# Designing a minibinder against Cmr5

The starting design was a 65-residue minibinder that laid two helices against Cmr5, a CRISPR type III-B/RAMP module-associated protein from Ignavibacteria. All structures and binding changes described here are computational predictions, not observations.

Target sequence, possibly one domain of the protein: MNKKVNQQIPKALEAIKTSKMANDDNIVDKEFKGYIASMGASIIQSGLIATLAFYSNEQSQAKKRLNLLRAIMLLIDSTSDKELLNYVLSNTNNGTNKIEIDKFEKNISTSLVALKLALRTFKQKEL

Starting design: MTKKEIRETKFELAMMLSFLGGLKKYHQDLIDAGAPQKKIDFVRDNVENLKEDIRKVQQLLAENS

Structure prediction before any mutation:
């Protein structure tokens, strides 16, 4: 995914709203900063597919991780309603195309940086 | 703060300042395009929130000089 810096800002703000990382009052939960950092570290340590599989298979206890995955999907391809793991698998010959996997790793890592910065522009939830 | 923490905070501040510049431009682009007022107001609020966050980070760095 090739995007100019200014084009990334609008999409990141909308992704945070559309994915429900922000509530209707544009307030975000503080936990998302941790989820972004953990996902980034896991991609480095365990690879993209394993990380996406872990985040995609979360039971009901971690709905916020699913919201983060949706926000990333919106930055990667806002026209797709696929879950991010399924999108990556279908575009990488089920993870066997290493060139395409590397491209997704770079694009998703860039999306995480954009989301981290955009997230700071929202009010954080208080009790 | 350690020297490492100061360096990391300065790097983060630089990224926030760069993002603020892009966000201000987006806000002005929406105004120039006659976008819906609700969207203009949303982005304005995000600009102001980021400005406040930057101010807090700058104060933290000044206090740990």
């Amino acid at each position: 995914m090739n995007k100019k810096v200014n084009q990334q800002i609008p999409k990141a703000l909308e992704a945070i709203k559309t994915s429900k990382m922000a509530n209707d009052d544009n307030i975000v939960d503080k936990e998302f900063k941790g989820y972004i950092a953990s996902m980034g570290a896991s991609i480095i340590q365990s690879g993209l597919i394993a990380t996406l599989a872990f985040y995609s298979n979360e039971q009901s206890q971690a709905k916020k991780r699913l919201n983060l995955l949706r926000a990333i999907m919106l930055l990667i391809d806002s026209t797709s309603d696929k879950e991010l793991l399924n999108y990556v698998l279908s575009n990488t010959n089920n993870g066997t195309n290493k060139i395409e996997i590397d491209k997704f790793e770079k694009n998703i890592s860039t999306s995480l940086v954009a989301l981290k910065l955009a997230l700071r522009t929202f009010k954080q939830k208080e009790l | 703060m350690t020297k490492k923490e100061i360096r990391e905070t300065k790097f983060e501040l630089a990224m926030m300042l760069s993002f603020l510049g892009g966000l201000k431009k987006y806000h002005q682009d929406l105004i120039d395009a006659g976008a819906p007022q609700k969207k203009i107001d949303f982005v304005r609020d995000n600009v102001e929130n980021l400005k406040e966050d930057i101010r807090k980070v700058q104060q933290l760095l000044a206090e740990n000089s």

On the binder's first helix, Phe19 packed among target Ile9, Leu117, Ala118 and Thr121, while Tyr26 lay against target Pro10 and Leu13. On its second helix, Phe42 met target Leu13, Lys17, Asn26 and Phe122. Binder Leu23, Asn46, Asn49 and Leu50 surrounded target Thr121, and binder Glu12 and Asp53 formed salt bridges to target Arg120.

Each step altered the best design so far, called the baseline. Changes always refer to binder residues.

## Step 1: Phe19Tyr, Asn46Ala, Asp53Tyr

With these changes, predicted affinity fell sharply. No reliable pose emerged, so only the old contacts offered clues. Tyr19 brought a hydroxyl to a largely nonpolar site, Ala46 shortened a side chain touching target Thr121, and Tyr53 removed the charge paired with target Arg120. Any of these could have contributed.

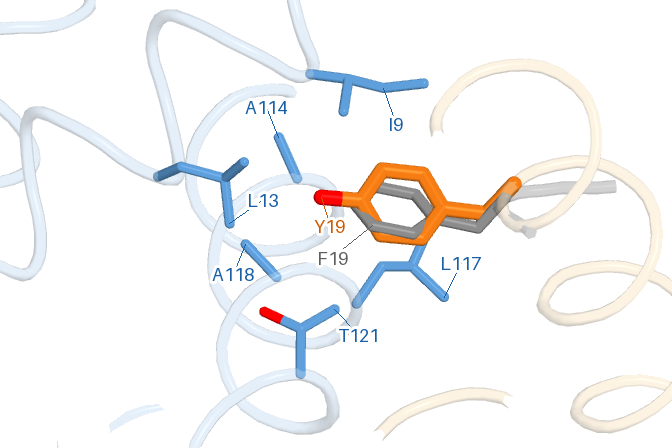
Phe19Tyr near target Ile9, Leu117, Ala118 and Thr121, with the old side chain gray, the new one orange and target residues blue, as in all close-ups. Only one of the repeated predictions is pictured each time, with dashes for its possible hydrogen bonds; the text follows the consensus of the predictions, so the two can differ.

## Step 2: Gly21Pro

This change was expected to hurt binding. Neither residue contacted the target consistently, and gains elsewhere, including a hydrogen bond from binder Asn46 to target Thr121, did not explain the result. Proline lacks a backbone amide hydrogen and may have strained the first helix.

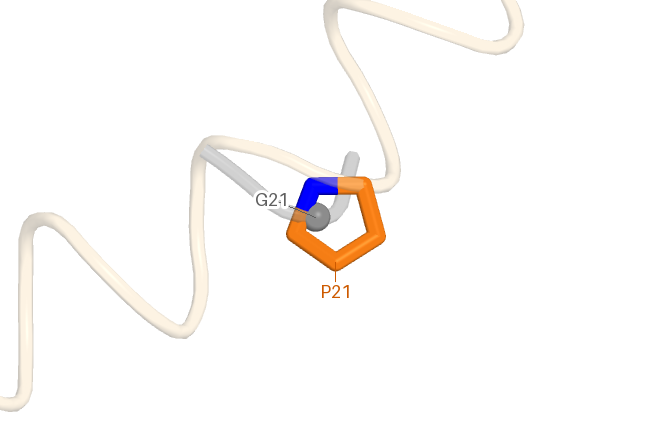
Gly21Pro, with no target residue close enough to be drawn.

## Step 3: Asn49Tyr

Predicted affinity was lower with tyrosine here. Asn49, on the second helix, had hydrogen-bonded to the backbone of target Thr121. Tyrosine packed against target Thr121, Phe122 and Lys123 but gave up that bond, which was probably worth more than the added surface.

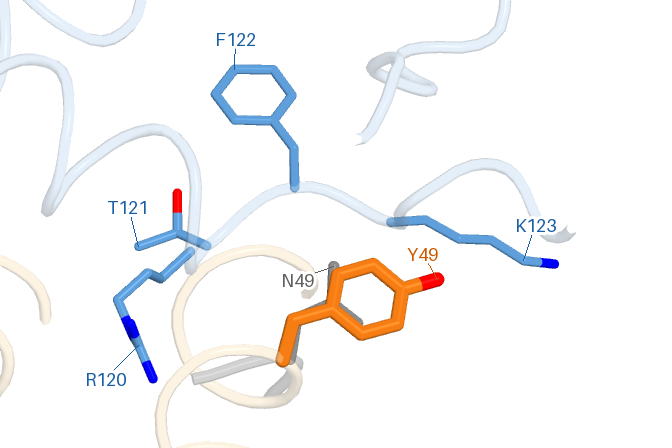
Asn49Tyr beside target Arg120, Thr121, Phe122 and Lys123.

## Step 4: Ser18Asp

Predicted affinity rose, and Ser18Asp entered the baseline. The serine, on the first helix, had made no persistent target contact, whereas aspartate formed a hydrogen bond with target Asn6. A carboxylate readily accepts such a bond from an asparagine amide, which plausibly explained the gain.

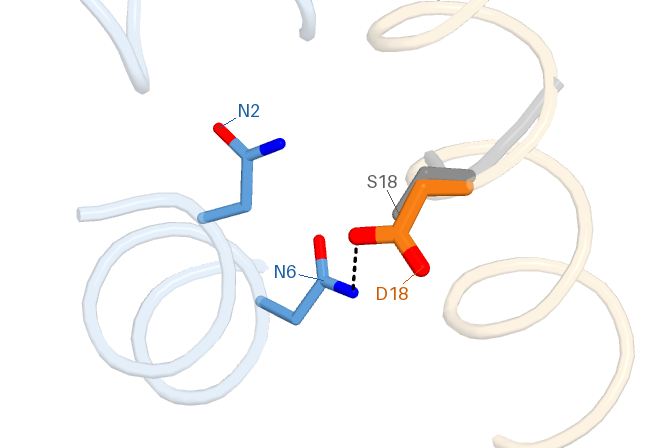
Ser18Asp beside target Asn2 and Asn6.

## Step 5: Tyr26Leu

Leucine at this position made predicted affinity much lower. The tyrosine had spanned target Pro10 and Leu13, while leucine reached only Pro10. This patch apparently needed the reach or flat face of the ring as well as nonpolar character.

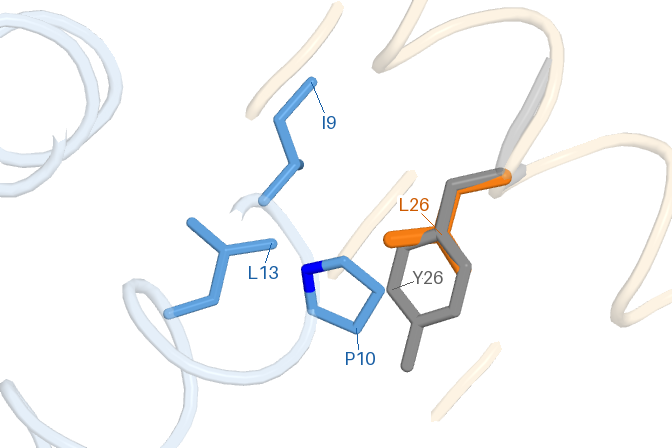
Tyr26Leu beside target Ile9, Pro10 and Leu13.

## Step 6: Met15Glu, Asp53Glu, Gln58Lys

Together these changes were expected to help, and all were carried forward. Glu15 preserved methionine's packing against target Leu117 and added a salt bridge to target Lys116, although binder Glu12 lost its own bridge to that lysine. Glu53 kept the pairing with target Arg120, and position 58 had no lasting target contact before or after. Glutamate's methylene groups and charged tip suited a site between a leucine and a lysine, but no single change could be credited.

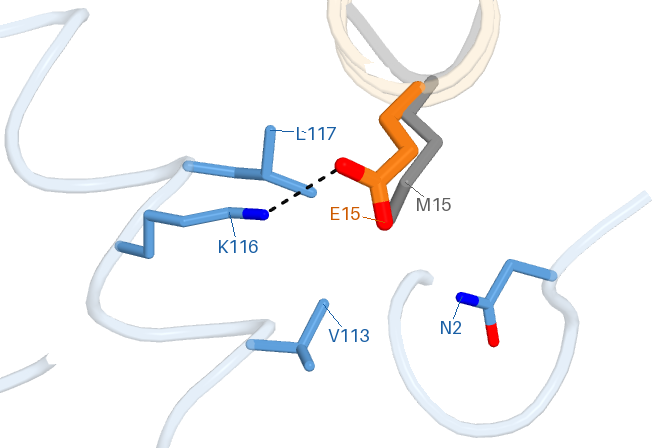
Met15Glu beside target Asn2, Val113, Lys116 and Leu117.

## Step 7: Asp18Tyr, Leu23Phe, Tyr26Arg

Predicted affinity dropped steeply, and the complex could not be modelled with confidence. Bulkier rings replaced the aspartate bonded to target Asn6 and the leucine touching target Thr121. Arginine also put a charge where tyrosine had covered nonpolar target Pro10 and Leu13. Their separate effects remained unknown.

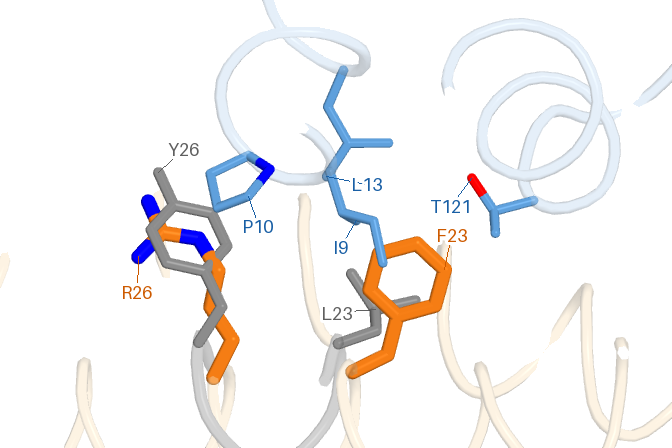
Leu23Phe and Tyr26Arg near target Ile9, Pro10, Leu13 and Thr121.

## Step 8: Ala14Leu

Predicted affinity was essentially unchanged, so the baseline kept alanine. Ala14 had only grazed target Met1, and leucine found no stable partner. Extra nonpolar bulk seemed to offer little at this edge of the interface.

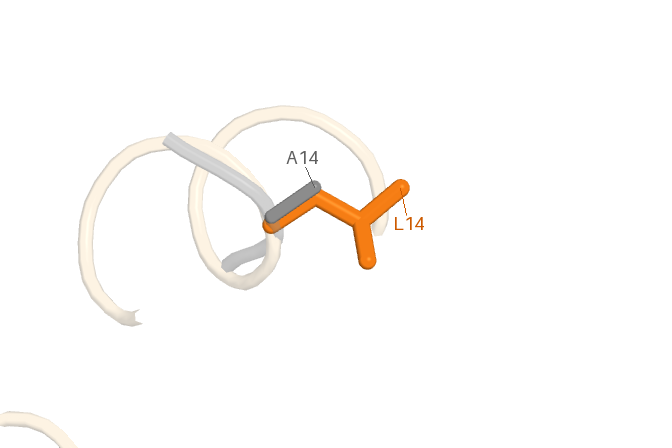
Ala14Leu, with no target residue near enough to show.

## Step 9: Glu15Asp, Asn49Asp, Leu50Met

This combination was expected to hurt binding badly. The shorter Asp15 still touched target Leu117 but lost the bridge to Lys116. Asp49 gained a salt bridge to target Lys123 while losing the hydrogen bond to the Thr121 backbone, and Met50 added packing on target Arg120. Binder Phe19 and Leu23 lost contact with target Thr121, as did binder Phe42 with target Leu13. The new contacts apparently could not offset this loosening of the core.

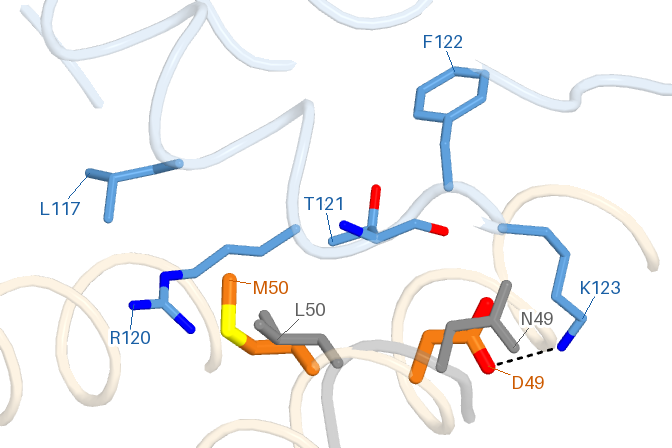
Asn49Asp and Leu50Met near target Leu117, Arg120, Thr121 and Lys123.

## Step 10: Glu15Tyr, Asn49Gln, Leu50Lys

Predicted affinity was far lower, with no dependable pose to inspect. Tyr15 could not form a salt bridge with target Lys116, Gln49 lengthened the amide that had bonded to target Thr121, and Lys50 put a positive charge near target Arg120. Each was a possible cause.

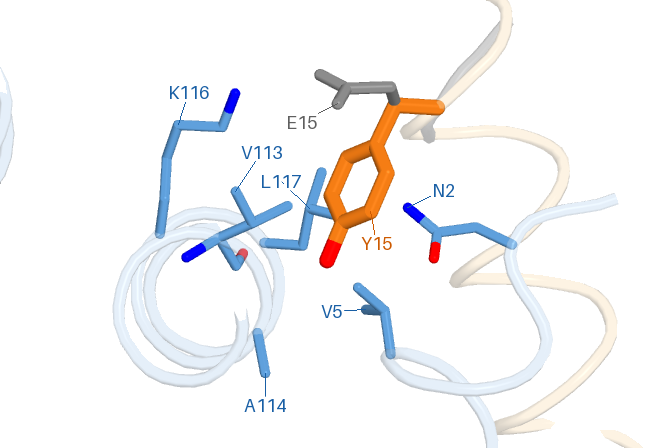
Glu15Tyr, with the variant laid onto the earlier design's pose, near target Val113, Lys116 and Leu117.

## Step 11: Glu15Met, Phe42Met, Asn46Glu

These changes brought a large fall in predicted affinity. Met15 gave up the bridge to target Lys116. Met42 touched only target Lys17, whereas phenylalanine had also covered Leu13, Asn26 and Phe122. Glu46 reached target Leu13 and formed a salt bridge with Lys17, but binder Phe19 lost contact with target Thr121. Lost aromatic packing was a plausible contributor, though it was not isolated.

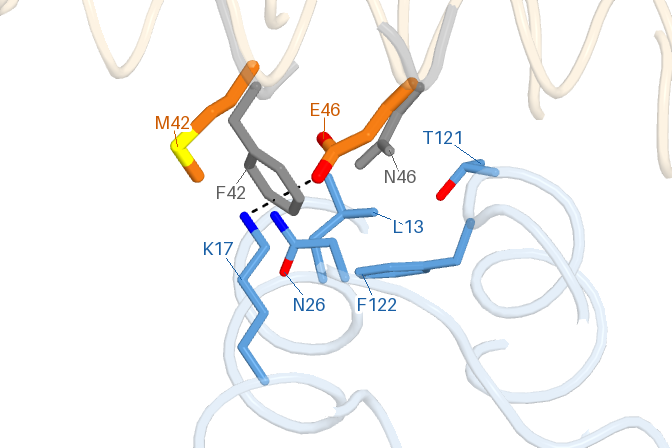
Phe42Met and Asn46Glu near target Leu13, Lys17, Asn26, Thr121 and Phe122.

## Step 12: Asn46Tyr

On its own, this change lowered predicted affinity greatly. Asparagine had packed on target Thr121, and tyrosine added packing on Leu13 and Phe122 and a hydrogen bond to Asn26. However, binder Phe19 and Leu23 came away from target Thr121, and binder Asp18 lost its bond to target Asn6. The large ring probably acted as a wedge, gaining local contacts while displacing the first helix.

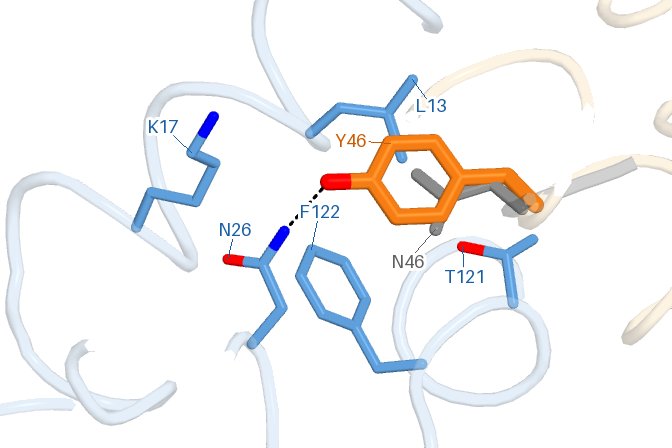
Asn46Tyr among target Leu13, Lys17, Asn26, Thr121 and Phe122.

## Step 13: Asn49Tyr

Repeated on the current baseline, this change was again expected to hurt. The ring now packed along target Arg120 through Lys123, but the hydrogen bond to the Thr121 backbone was still lost. That strengthened the inference that this position needed its specific polar contact.

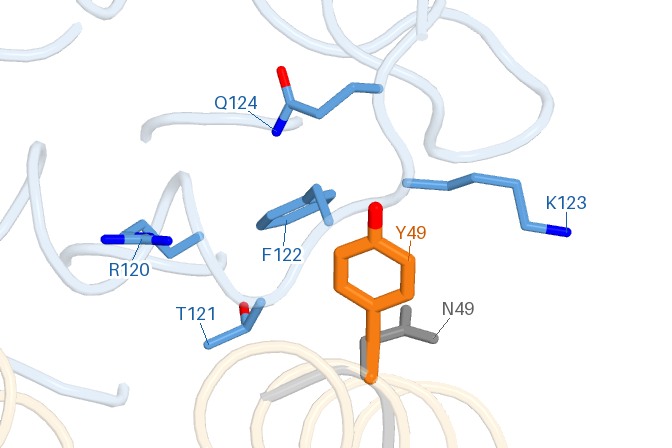
Asn49Tyr alongside target Arg120 through Gln124.

## Step 14: Gly22Ile, Asn46Asp, Glu53Lys

Predicted affinity fell a long way, and the binder's placement became uncertain. Isoleucine may have crowded target Ile9, which glycine had lightly brushed. Asp46 introduced a charge beside target Thr121, and Lys53 turned an attraction to target Arg120 into a likely repulsion. The step could not distinguish these explanations.

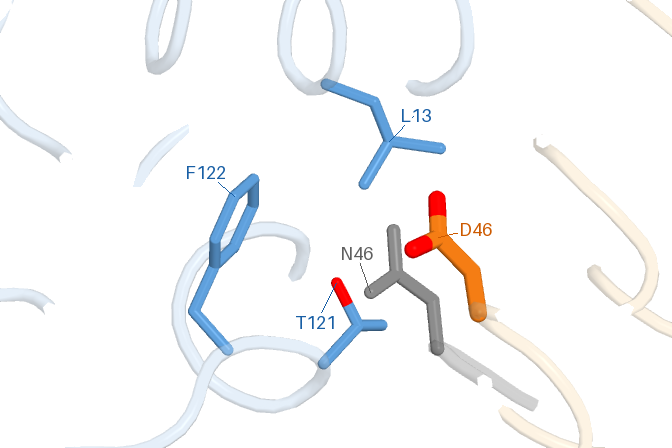
Asn46Asp near target Leu13, Thr121 and Phe122.

## Step 15: Leu50Phe

Predicted affinity was higher, and Phe50 joined the baseline. Leucine had packed on target Thr121, while phenylalanine covered Arg120 as well. Binder Tyr26 also reached target Ile9, and binder Asn49 gained a hydrogen bond to the backbone of target Phe122. Aromatic rings pack well against arginine, and this one seemed to improve the surrounding fit too.

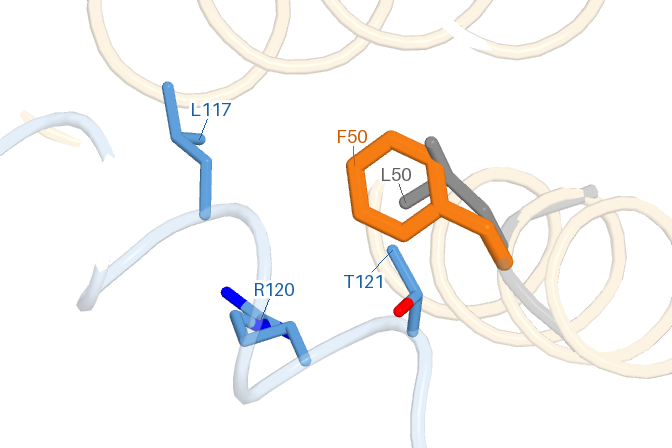
Leu50Phe beside target Leu117, Arg120 and Thr121.

## Step 16: Asp18Ser

Restoring serine left predicted affinity about level, and the baseline retained aspartate. Asp18 had by now been bonding to the backbone of target Met1 and Asn2 as well as to Asn6. Serine lost the Met1 and Asn2 contacts but, unlike in the starting design, hydrogen-bonded to Asn6. This suggested that reaching Asn6 mattered more than carrying a charge.

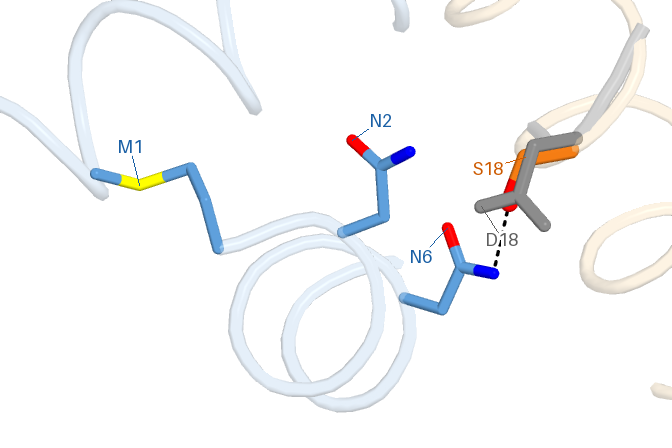
Asp18Ser beside target Met1, Asn2 and Asn6.

## Step 17: Phe50Ile

Isoleucine caused predicted affinity to fall. It kept contact with target Thr121 but not Arg120. The neighboring gains of step 15 vanished, as did the hydrogen bond from binder Asn46 to target Thr121. Reach alone may not have been the whole explanation, since methionine had also touched Arg120 in the unfavorable combination of step 9. The ring's shape probably mattered.

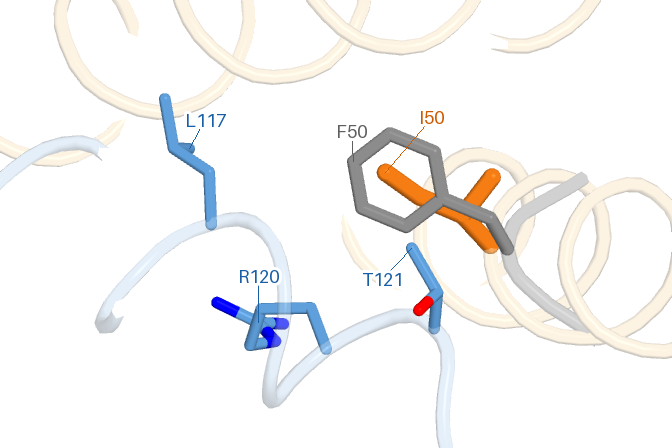
Phe50Ile beside target Leu117, Arg120 and Thr121.

## Step 18: Asp18Asn, Phe19Leu, Val43Ala

These changes were expected to hurt considerably, and they yielded no trustworthy pose. Asn18 neutralized the partner of target Asn6, and Ala43 trimmed a side chain that had only skimmed target Leu13. Leu19 removed the ring nestled among target Val5, Ile9, Leu117, Ala118 and Thr121. That loss was the likeliest cause, though it was never tested alone.

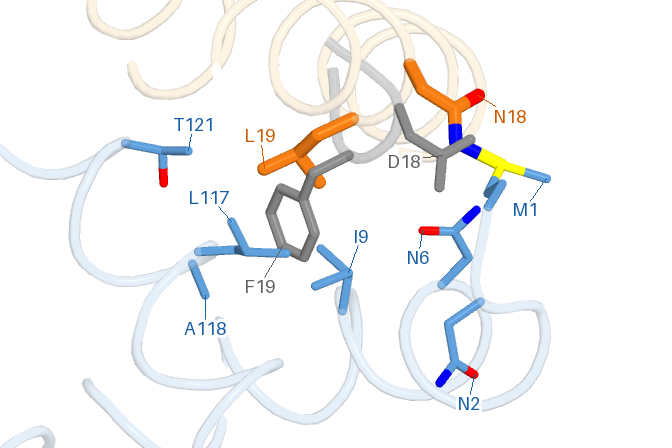
Phe19Leu and Asp18Asn near target Asn6, Ile9, Leu117 and Thr121.

## The final design

The best design was the baseline established in step 15, carrying Met15Glu, Ser18Asp, Leu50Phe, Asp53Glu and Gln58Lys. Its predicted affinity was far higher than the starting design's, and its interface was modelled with confidence.

Final design: MTKKEIRETKFELAEMLDFLGGLKKYHQDLIDAGAPQKKIDFVRDNVENFKEEIRKVKQLLAENS

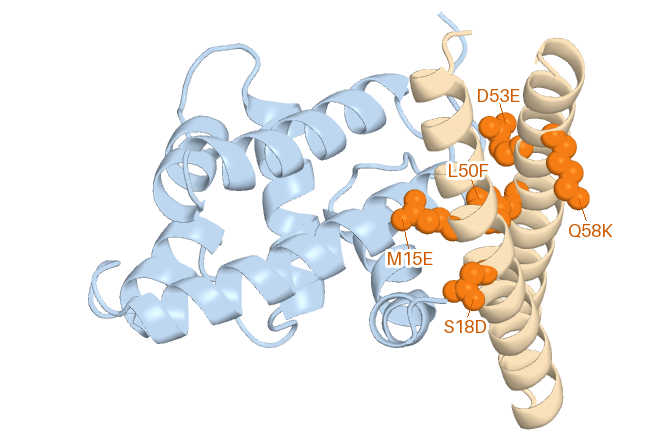
The final complex, with the target pale blue, the binder pale orange and side chains that differ from the start as orange spheres.

## What this target wants from a binder

The predictions favored aromatic side chains over the target's exposed nonpolar surface. Binder Tyr26 covered target Ile9, Pro10 and Leu13, and binder Phe50 covered target Arg120 and Thr121, with single changes supporting both. Binder Phe19 and Phe42 also packed extensively, though they were only altered in combinations.

Around this core, the predictions favored a compact residue at binder position 46, asparagine at 49 to bond to the target backbone, and a small polar side chain at 18 to reach target Asn6. The best design also paired binder Glu15 with target Lys116, and binder Glu12 and Glu53 with target Arg120, although these acids were not tested individually.

The predictions argued against proline within the first helix, tyrosine at 46 or 49, and smaller aliphatic residues at 26 or 50. New contacts did not compensate when the binder's existing hold on target Thr121 was loosened.